User: The target is a GIY-YIG nuclease family protein from Bacteroidota: MNRTHKYFTYIITTRNIKLLYVGVTSNLKQRLIEHVTGKRGGYTQRYQCHYLLYFEEFKYIDKAIKREKELKGWSKKKKFALIQTKNPQLKFLNDEILSQ

The starting antibody Fv is: VH: QVQLVQSGGEVKKPGASVKVSCKASGYIDDNNHYSWVRQAPGQGLEWMGWINENIDLFNYEQKFQGRVTMTTDTSTGTAYMELRSLTSDDTAVYYCARRENDVRTFITRYGMDVWGQGTTVTVSS VL: DIQLTQSPDSLAVSLGERATINCKSSQSLLNTLVNRYYLAWYQQKPGQPPKLLIYWASTRASGVPDRFSGSGSGTDFTLTISSLQAEDVAVYYCQQTVSLNSTFGGGTKVDIK

Backbone model:
């Protein structure tokens, strides 16, 4: 396999933008479909947490995992500050990703 | 189908305050992301700011900083905009608007496609 | 803040003919996270709130007739009404939502010639 593989650290939320979940995936589009359909189960299914607010792309999975762990340790306020650097109006980005 | 119903028109004197309400009808939901826009007579649309109180995020346009307070009440599905220290320049129709989040199709919509009917505020001495 | 300049201020067009409205921004309206232009178009008829026509520069909102189309990129955007109908008499506004402070264009009044 070559170095064109990509990994994503992403932040999803509830419809009312109250809860945040940080995850890692190699396929952001497929992962968003799984969250919406409830196939992942657990926390994100229980709280209907599938609205994408933010993501970062990495060439190497260990960097994506390191970033995930870092972001999970941040306060909600700090996460929103990061999100707003690239998504100032907190738009749900699902359609942009799913339409690619 | 959600409709936004705003409070009735008001006449105010300079220096007073006004608080406009914006109530979601149809289904009460937990959508807490509201924008406020105003339009002076014969003028264009002017964006005032937005709020999501669930996460203590407010963004007010600079000219309204210190004079505006936006709030929501999720138990009643109502958003509020209070504008203080009114002048005649604040005479306008005030609109609330929000994004509709339709999860039935697993696709979220964009743009402000749900608007209130507007509330006329007249400031005269 | 990002300034939006619409042109013309007003436009008179014969029924069935094309109306073209321009919106120019002081900065790119590209959201670099998702590579979309965050420009919307609204229609406002007298005594009514604005109605969303177009988002992402070129995507029609639900229920908007095919005669309305949006185009453009970067800083230059266009709303086109391919065959003007009587019910299209209104003021049209562009709006950007790429930055924290949203802004509207000054509006373009469309009348029948």
């Amino acid at each position: 396999m070559n170095r064109t593989h990509k990994y994503f650290t992403y932040i999803i939320t509830t419809r009312n933008i109250k809860l945040l979940y940080v995850g890692v995936t190699s396929n952001l589009k497929q992962r968003l479909i799984e969250h919406v359909t409830g196939k992942r189960g657990g926390y994100t299914q229980r709280y209907q947490c599938h609205y994408l607010l933010y993501f970062e792309e990495f060439k190497y999975i260990d960097k994506a995992i390191k970033r995930e762990k870092e972001l999970k340790g941040w306060s909600k306020k700090k996460k929103f500050a990061l999100i707003q650097t690239k998504n100032p109006q907190l738009k749900f980005l699902n359609d942009e990703i799913l339409s690619q | 189908q959600v409709q936004l119903v705003q409070s009735g028109g008001e006449v105010k004197k300079p220096g007073a305050s006004v608080k406009v309400s914006c109530k979601a009808s149809g289904y009460i939901d937990d959508n807490n992301h509201y924008s406020w826009v105003r339009q002076a007579p014969g003028q264009g649309l002017e964006w005032m700011g937005w709020i999501n109180e669930n996460i203590d995020l407010f963004n007010y346009e600079q000219k309204f900083q210190g004079r505006v307070t936006m709030t929501t009440d999720t138990s009643t599905g109502t958003a509020y905009m209070e504008l203080r220290s009114l002048t005649s320049d604040d005479t306008a129709v005030y609109y609330c608007a929000r994004r509709e989040n339709d999860v039935r199709t697993f696709i979220t919509r964009y743009g402000m496609d749900v608007w209130g009917q507007g509330t006329t505020v007249t400031v005269s001495s | 803040d990002i300034q939006l300049t619409q042109s013309p201020d007003s436009l008179a067009v014969s029924l069935g003919e094309r109306a073209t409205i321009n919106c120019k921004s002081s900065q790119s309206l590209l959201n670099t996270l998702v590579n979309r232009y965050y420009l919307a178009w609204y229609q406002q008829k007298p005594g009514q709130p604005p109605k969303l026509l177009i988002y992402w520069a070129s995507t029609r909102a639900s229920g908007v007739p095919d005669r309305f189309s949006g185009s453009g990129s970067g800083t230059d955007f266009t709303l086109t009404i391919s065959s003007l109908q009587a019910e299209d008499v209104a003021v049209y506004y562009c709006q950007q939502t790429v930055s924290l402070n949203s802004t509207f264009g000054g509006g373009t009044k469309v009348d029948i010639k």

Where does it sit?

Expert: It covers the target's R15–K18 loop and C-terminal stretch around Q89–E96, along with nearby strand and helix residues. All structures and binding outcomes here are computed, not measured. Antibody residues carry HC or LC, for heavy or light chain, and are numbered sequentially along each chain; unprefixed residues are the target's.

User: What does HC D29Y + LC T32E + LC L33Y do? HC D29 forms a salt bridge with R15, LC T32 grazes K86, and LC L33 nestles among Y54, F55, K86 and L93.

Expert: Predicted affinity decreases sharply, and no reliable pose emerges. Losing the salt bridge or crowding the leucine's niche could be responsible.

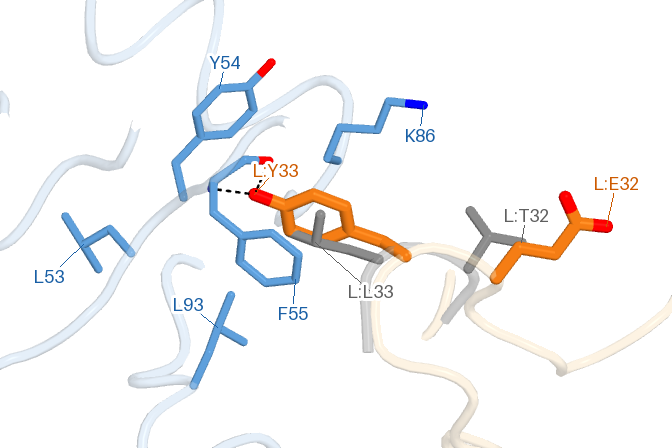
LC L33Y + LC T32E near Y54, F55 and K86, with old side chains gray, new ones orange and target residues blue. Dashes in these pictures mark polar contacts in a single prediction; the discussion ignores those that don't recur across predictions.

User: And HC D29Y + HC I55F + LC R36H? Besides the R15 bridge, this involves HC I55, against I17 and F80, and LC R36, hydrogen-bonded to S99.

Expert: Predicted binding is far weaker, with no dependable placement. HC D29Y is common to both mutants, making it a suspect, though an unproven one.

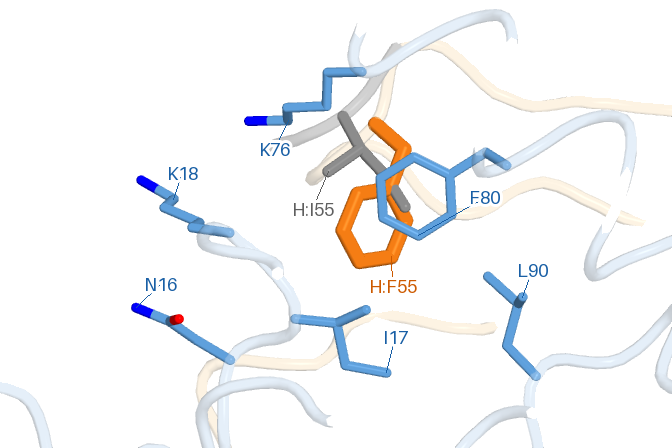
HC I55F near I17 and F80.

User: What about HC N101L + HC V103P? The old residues rest on F92 and Y51, respectively.

Expert: Predicted affinity is essentially unchanged, so the start remains the working design. The leucine keeps F92 and reaches R15, while the proline makes no lasting contact. The valine's contact with Y51 seems dispensable.

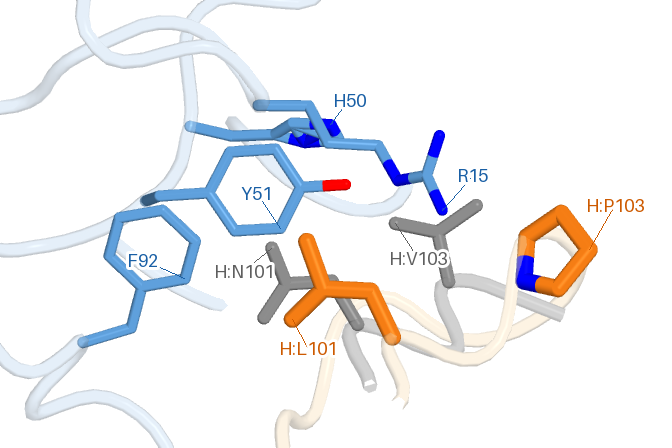
HC N101L + HC V103P near R15, Y51 and F92.

User: How does HC D30T + LC S102D fare? HC D30 pairs with R15 and touches N16; LC S102 brushes Q89.

Expert: Predicted binding is weaker. LC D102 hydrogen-bonds to Q89, but HC T30 merely leans on R15, and HC E100 also loses its R15 bridge. The lost charge pairing probably outweighs the new bond.

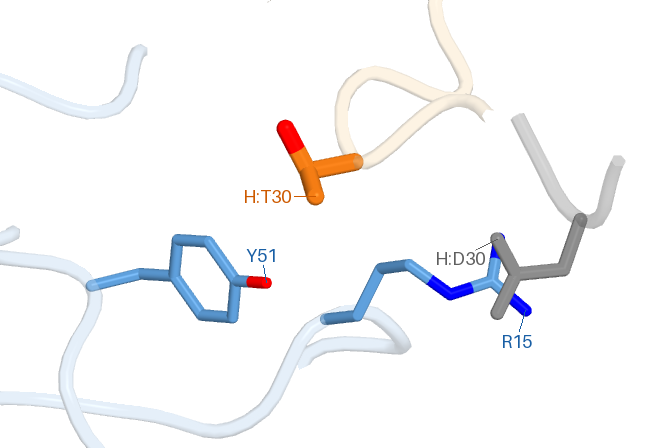
HC D30T near R15 and Y51, with the old binder overlaid on the new pose.

User: And HC L57N + LC V34T? HC L57 lies against F80, and LC V34 against F55, L93 and E96.

Expert: There is a large decrease in predicted affinity, and the pose is uncertain. Both mutations put polar groups against largely hydrophobic surfaces, a plausible cost.

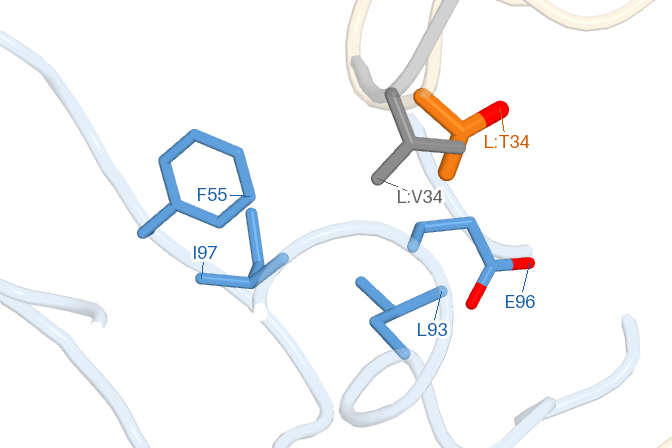
LC V34T near F55, L93 and E96.

User: What happens with HC F106L + HC Y110M? HC F106 touches V36. HC Y110 lies along K91 and hydrogen-bonds to E96 and the backbone of F92 and L93.

Expert: Predicted affinity decreases. The leucine touches V36, N94 and L98, but the methionine retains only K91. Losing the tyrosine's hydrogen bonds is a likely cause.

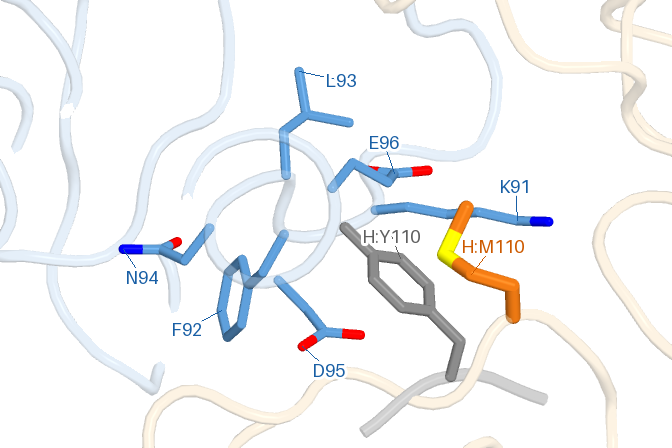
HC Y110M beside K91–E96.

User: And HC D30Y + LC T32E + LC T97N? HC D30 contacts R15 and N16, LC T32 skims K86, and LC T97 touches Q89 and hydrogen-bonds to K91.

Expert: Predicted binding is much weaker. No trustworthy pose shows why, though removing an acidic partner of R15 may contribute.

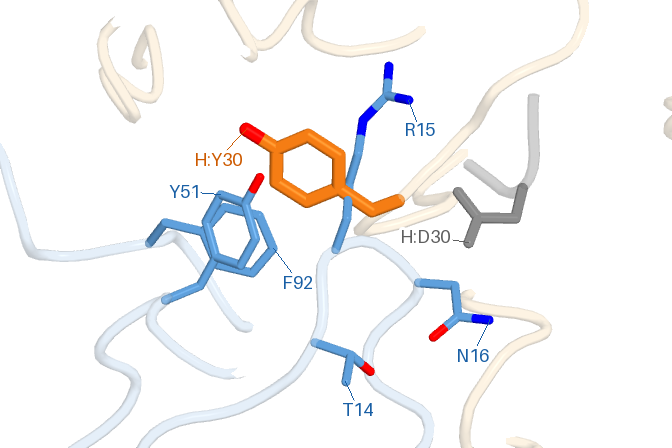
HC D30Y near R15 and N16, with the mutant overlaid on the earlier pose.

User: What about HC R99S + LC Y38F? Both old residues touch K91; HC R99 hydrogen-bonds to the Q89 and L90 backbone, and LC Y38 to E96.

Expert: This mutant has weaker predicted binding. The serine hardly reaches K91, the phenylalanine has no stable contact, and HC D29 and HC E100 lose their R15 bridges. The arginine's reach, the tyrosine's hydroxyl, or both probably matter.

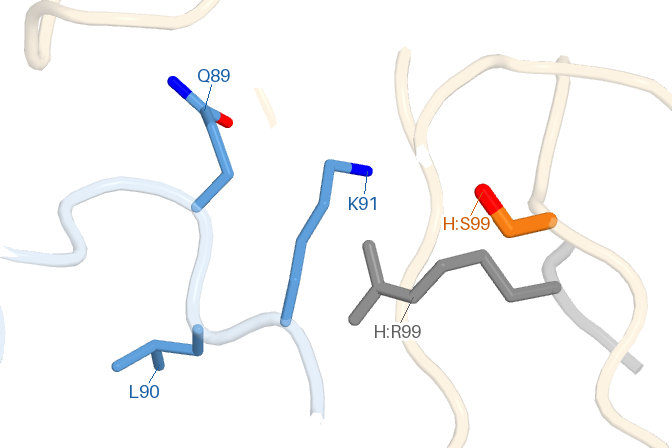
HC R99S near Q89, L90 and K91.

User: And HC T108L + LC W56R? HC T108 touches F92 and bonds through its backbone to D95. LC W56 covers D95 and E96, hydrogen-bonding to the latter.

Expert: Predicted affinity increases, and this becomes the working design. The leucine contacts Y51 and F92, while the arginine forms salt bridges with D95 and E96. A positive charge plausibly suits that acidic pair, though either mutation could contribute.

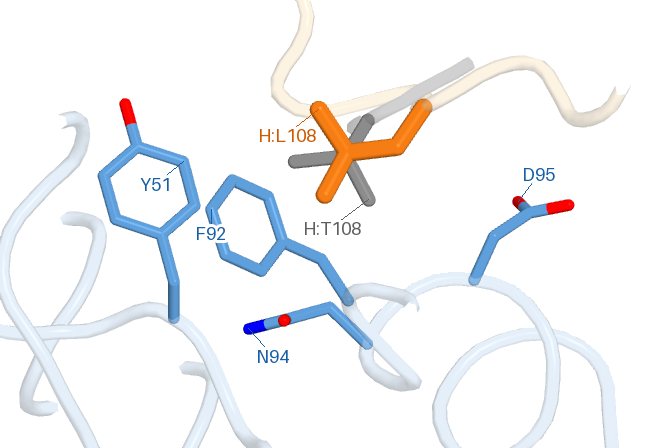
HC T108L near Y51, F92 and D95.

User: How about HC R99N + HC Y110F + LC L33F? HC R99 bonds to the Q89 and L90 backbone, and HC Y110 to that of F92. LC L33 sits among Y54, F55, K86 and L93.

Expert: Predicted binding is weaker than the working design's. LC F33 keeps the same neighbours, but HC N99 disengages, and HC F110 touches K91 and E96 without bonding to F92. The missing backbone hydrogen bonds may explain it.

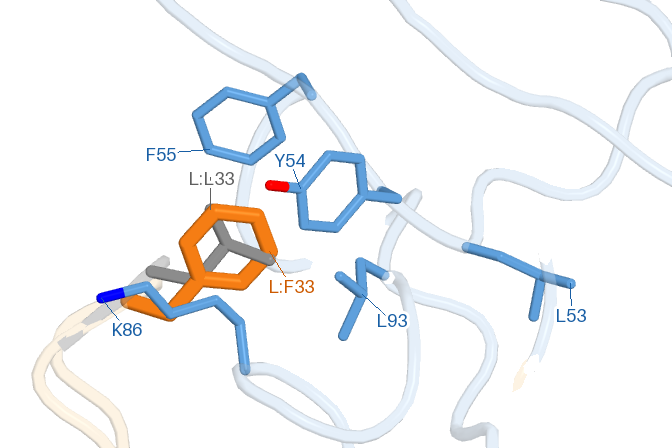
LC L33F among Y54, F55, K86 and L93.

User: And HC N52L + LC T97R? HC N52 grazes N16 and I17; LC T97 touches Q89 and bonds to K91.

Expert: Predicted affinity decreases. The leucine meets L90, which HC W50 loses. The arginine bonds to Q89 and, through its backbone, to K91, but its charge lies close to that lysine's, so repulsion is plausible.

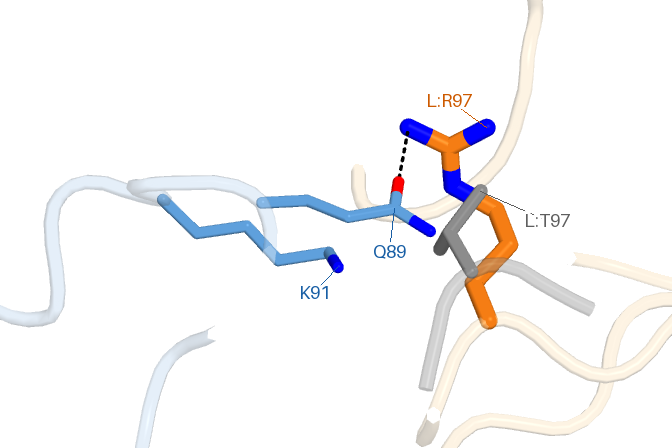
LC T97R near Q89 and K91.

User: What does HC N54R + HC N101R do? HC N54 hydrogen-bonds to the N16 backbone, and HC N101 rests on F92.

Expert: It weakens predicted binding. Both contacts disappear, leaving HC R54 near K18 and HC R101 against R15. This basic loop probably repels the added charges.

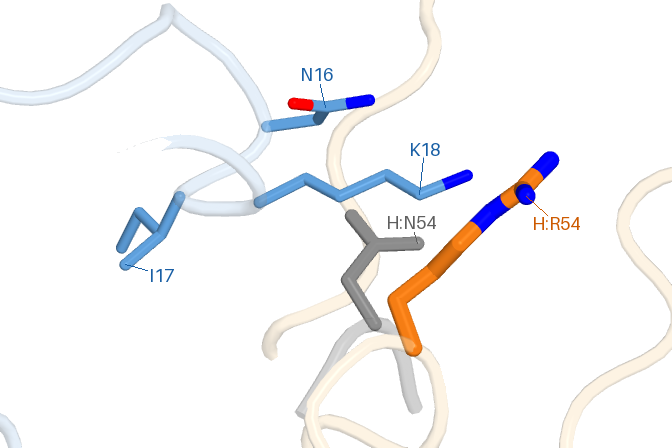
HC N54R near N16, I17 and K18.

User: And HC L108T + HC Y110N? HC L108 touches Y51 and F92. HC Y110 lies against K91, F92 and E96, bonding to the F92 backbone.

Expert: Predicted binding is stronger, and both mutations enter the working design. The restored threonine hydrogen-bonds to the F92 and D95 backbone. HC N110 keeps the F92 bond and adds one from its own backbone to K91. Since methionine and phenylalanine lack the F92 bond, this position seems to favor a hydrogen-bonding side chain over bulk.

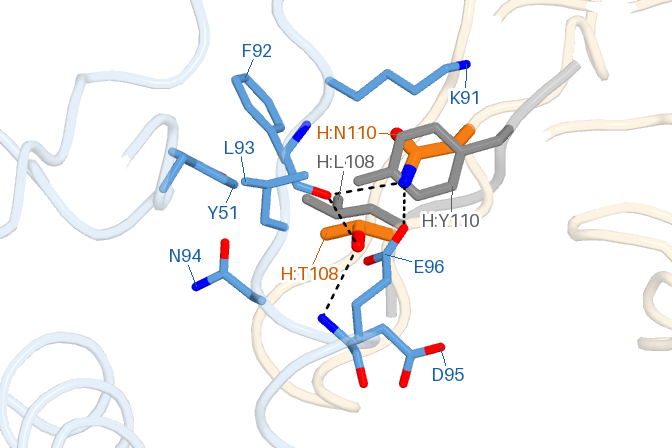
HC Y110N + HC L108T near Y51 and K91–E96.

User: What about LC R56K + LC T97A? LC R56 presses against D95 and E96, forming salt bridges; LC T97 touches Q89 and bonds to K91.

Expert: Predicted affinity decreases. The lysine keeps the bridges but fits less snugly, and the alanine scarcely reaches Q89 or K91. Either the looser fit or the missing hydroxyl could be responsible.

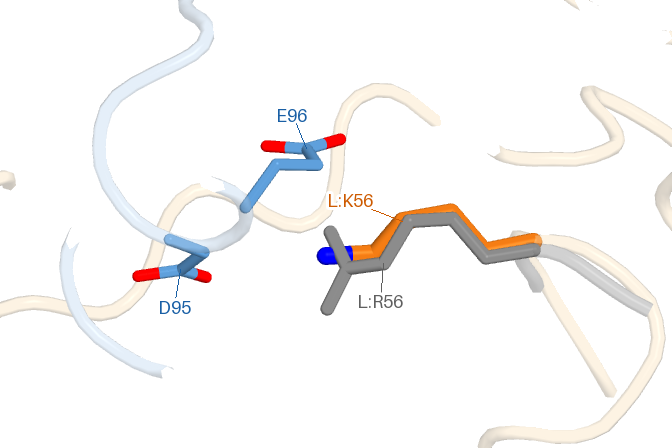
LC R56K near D95 and E96.

User: And HC H33R + HC F106H + LC T97S? HC H33 brushes I17 and Q89, HC F106 contacts I33, V36 and L98, and LC T97 meets Q89 and K91.

Expert: Predicted affinity increases, making this the working design. HC R33 lies against I17 and F92 and hydrogen-bonds to the Q89 and L90 backbone. HC H106 keeps V36 and bonds to H50, while LC S97 preserves the K91 bond. The added hydrogen bonds probably help, but no single mutation can take the credit.

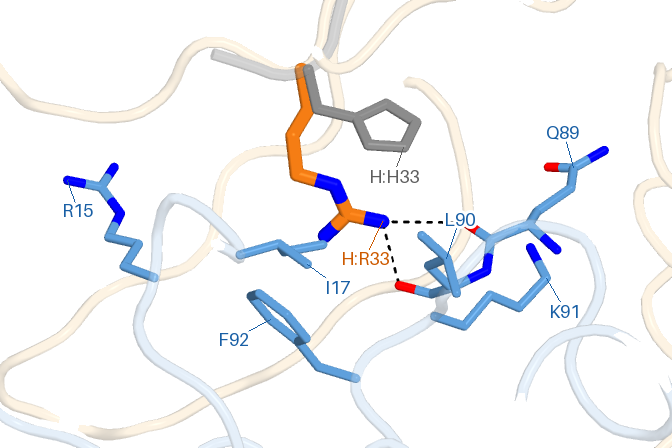
HC H33R near I17, Q89, L90 and F92.

User: Which design is best overall?

Expert: This working design, whose predicted binding is far stronger than the start's. It carries HC H33R + HC F106H + HC Y110N + LC W56R + LC T97S: VH: QVQLVQSGGEVKKPGASVKVSCKASGYIDDNNRYSWVRQAPGQGLEWMGWINENIDLFNYEQKFQGRVTMTTDTSTGTAYMELRSLTSDDTAVYYCARRENDVRTHITRNGMDVWGQGTTVTVSS VL: DIQLTQSPDSLAVSLGERATINCKSSQSLLNTLVNRYYLAWYQQKPGQPPKLLIYRASTRASGVPDRFSGSGSGTDFTLTISSLQAEDVAVYYCQQSVSLNSTFGGGTKVDIK

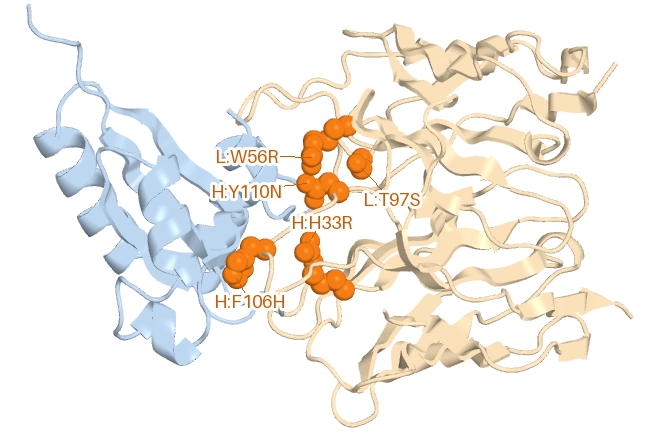
The final complex, with the target pale blue, the binder pale orange and side chains differing from the start as orange spheres.

User: What does this target want from a binder?

Expert: The mutations come in groups, so individual preferences are inferences. The predictions favor matched charges: aspartates at HC 29 and HC 30 for R15, and arginine at LC 56 for D95 and E96.

Along Q89–E96, they favor hydrogen bonding, much of it to the target's backbone: arginines at HC 33 and HC 99, threonine at HC 108, asparagine at HC 110, tyrosine at LC 38, and a small hydroxyl-bearing residue at LC 97. Histidine at HC 106 appears to suit V36 and H50. Hydrophobic side chains are favored at HC 55 and HC 57 near F80, and at LC 33 and LC 34 near F55.

They disfavor making those hydrophobic positions polar, removing R15's acidic partners, shortening HC 99, putting a nonpolar residue at HC 110, or placing arginine at HC 54, HC 101 or LC 97, beside the target's own positive charges.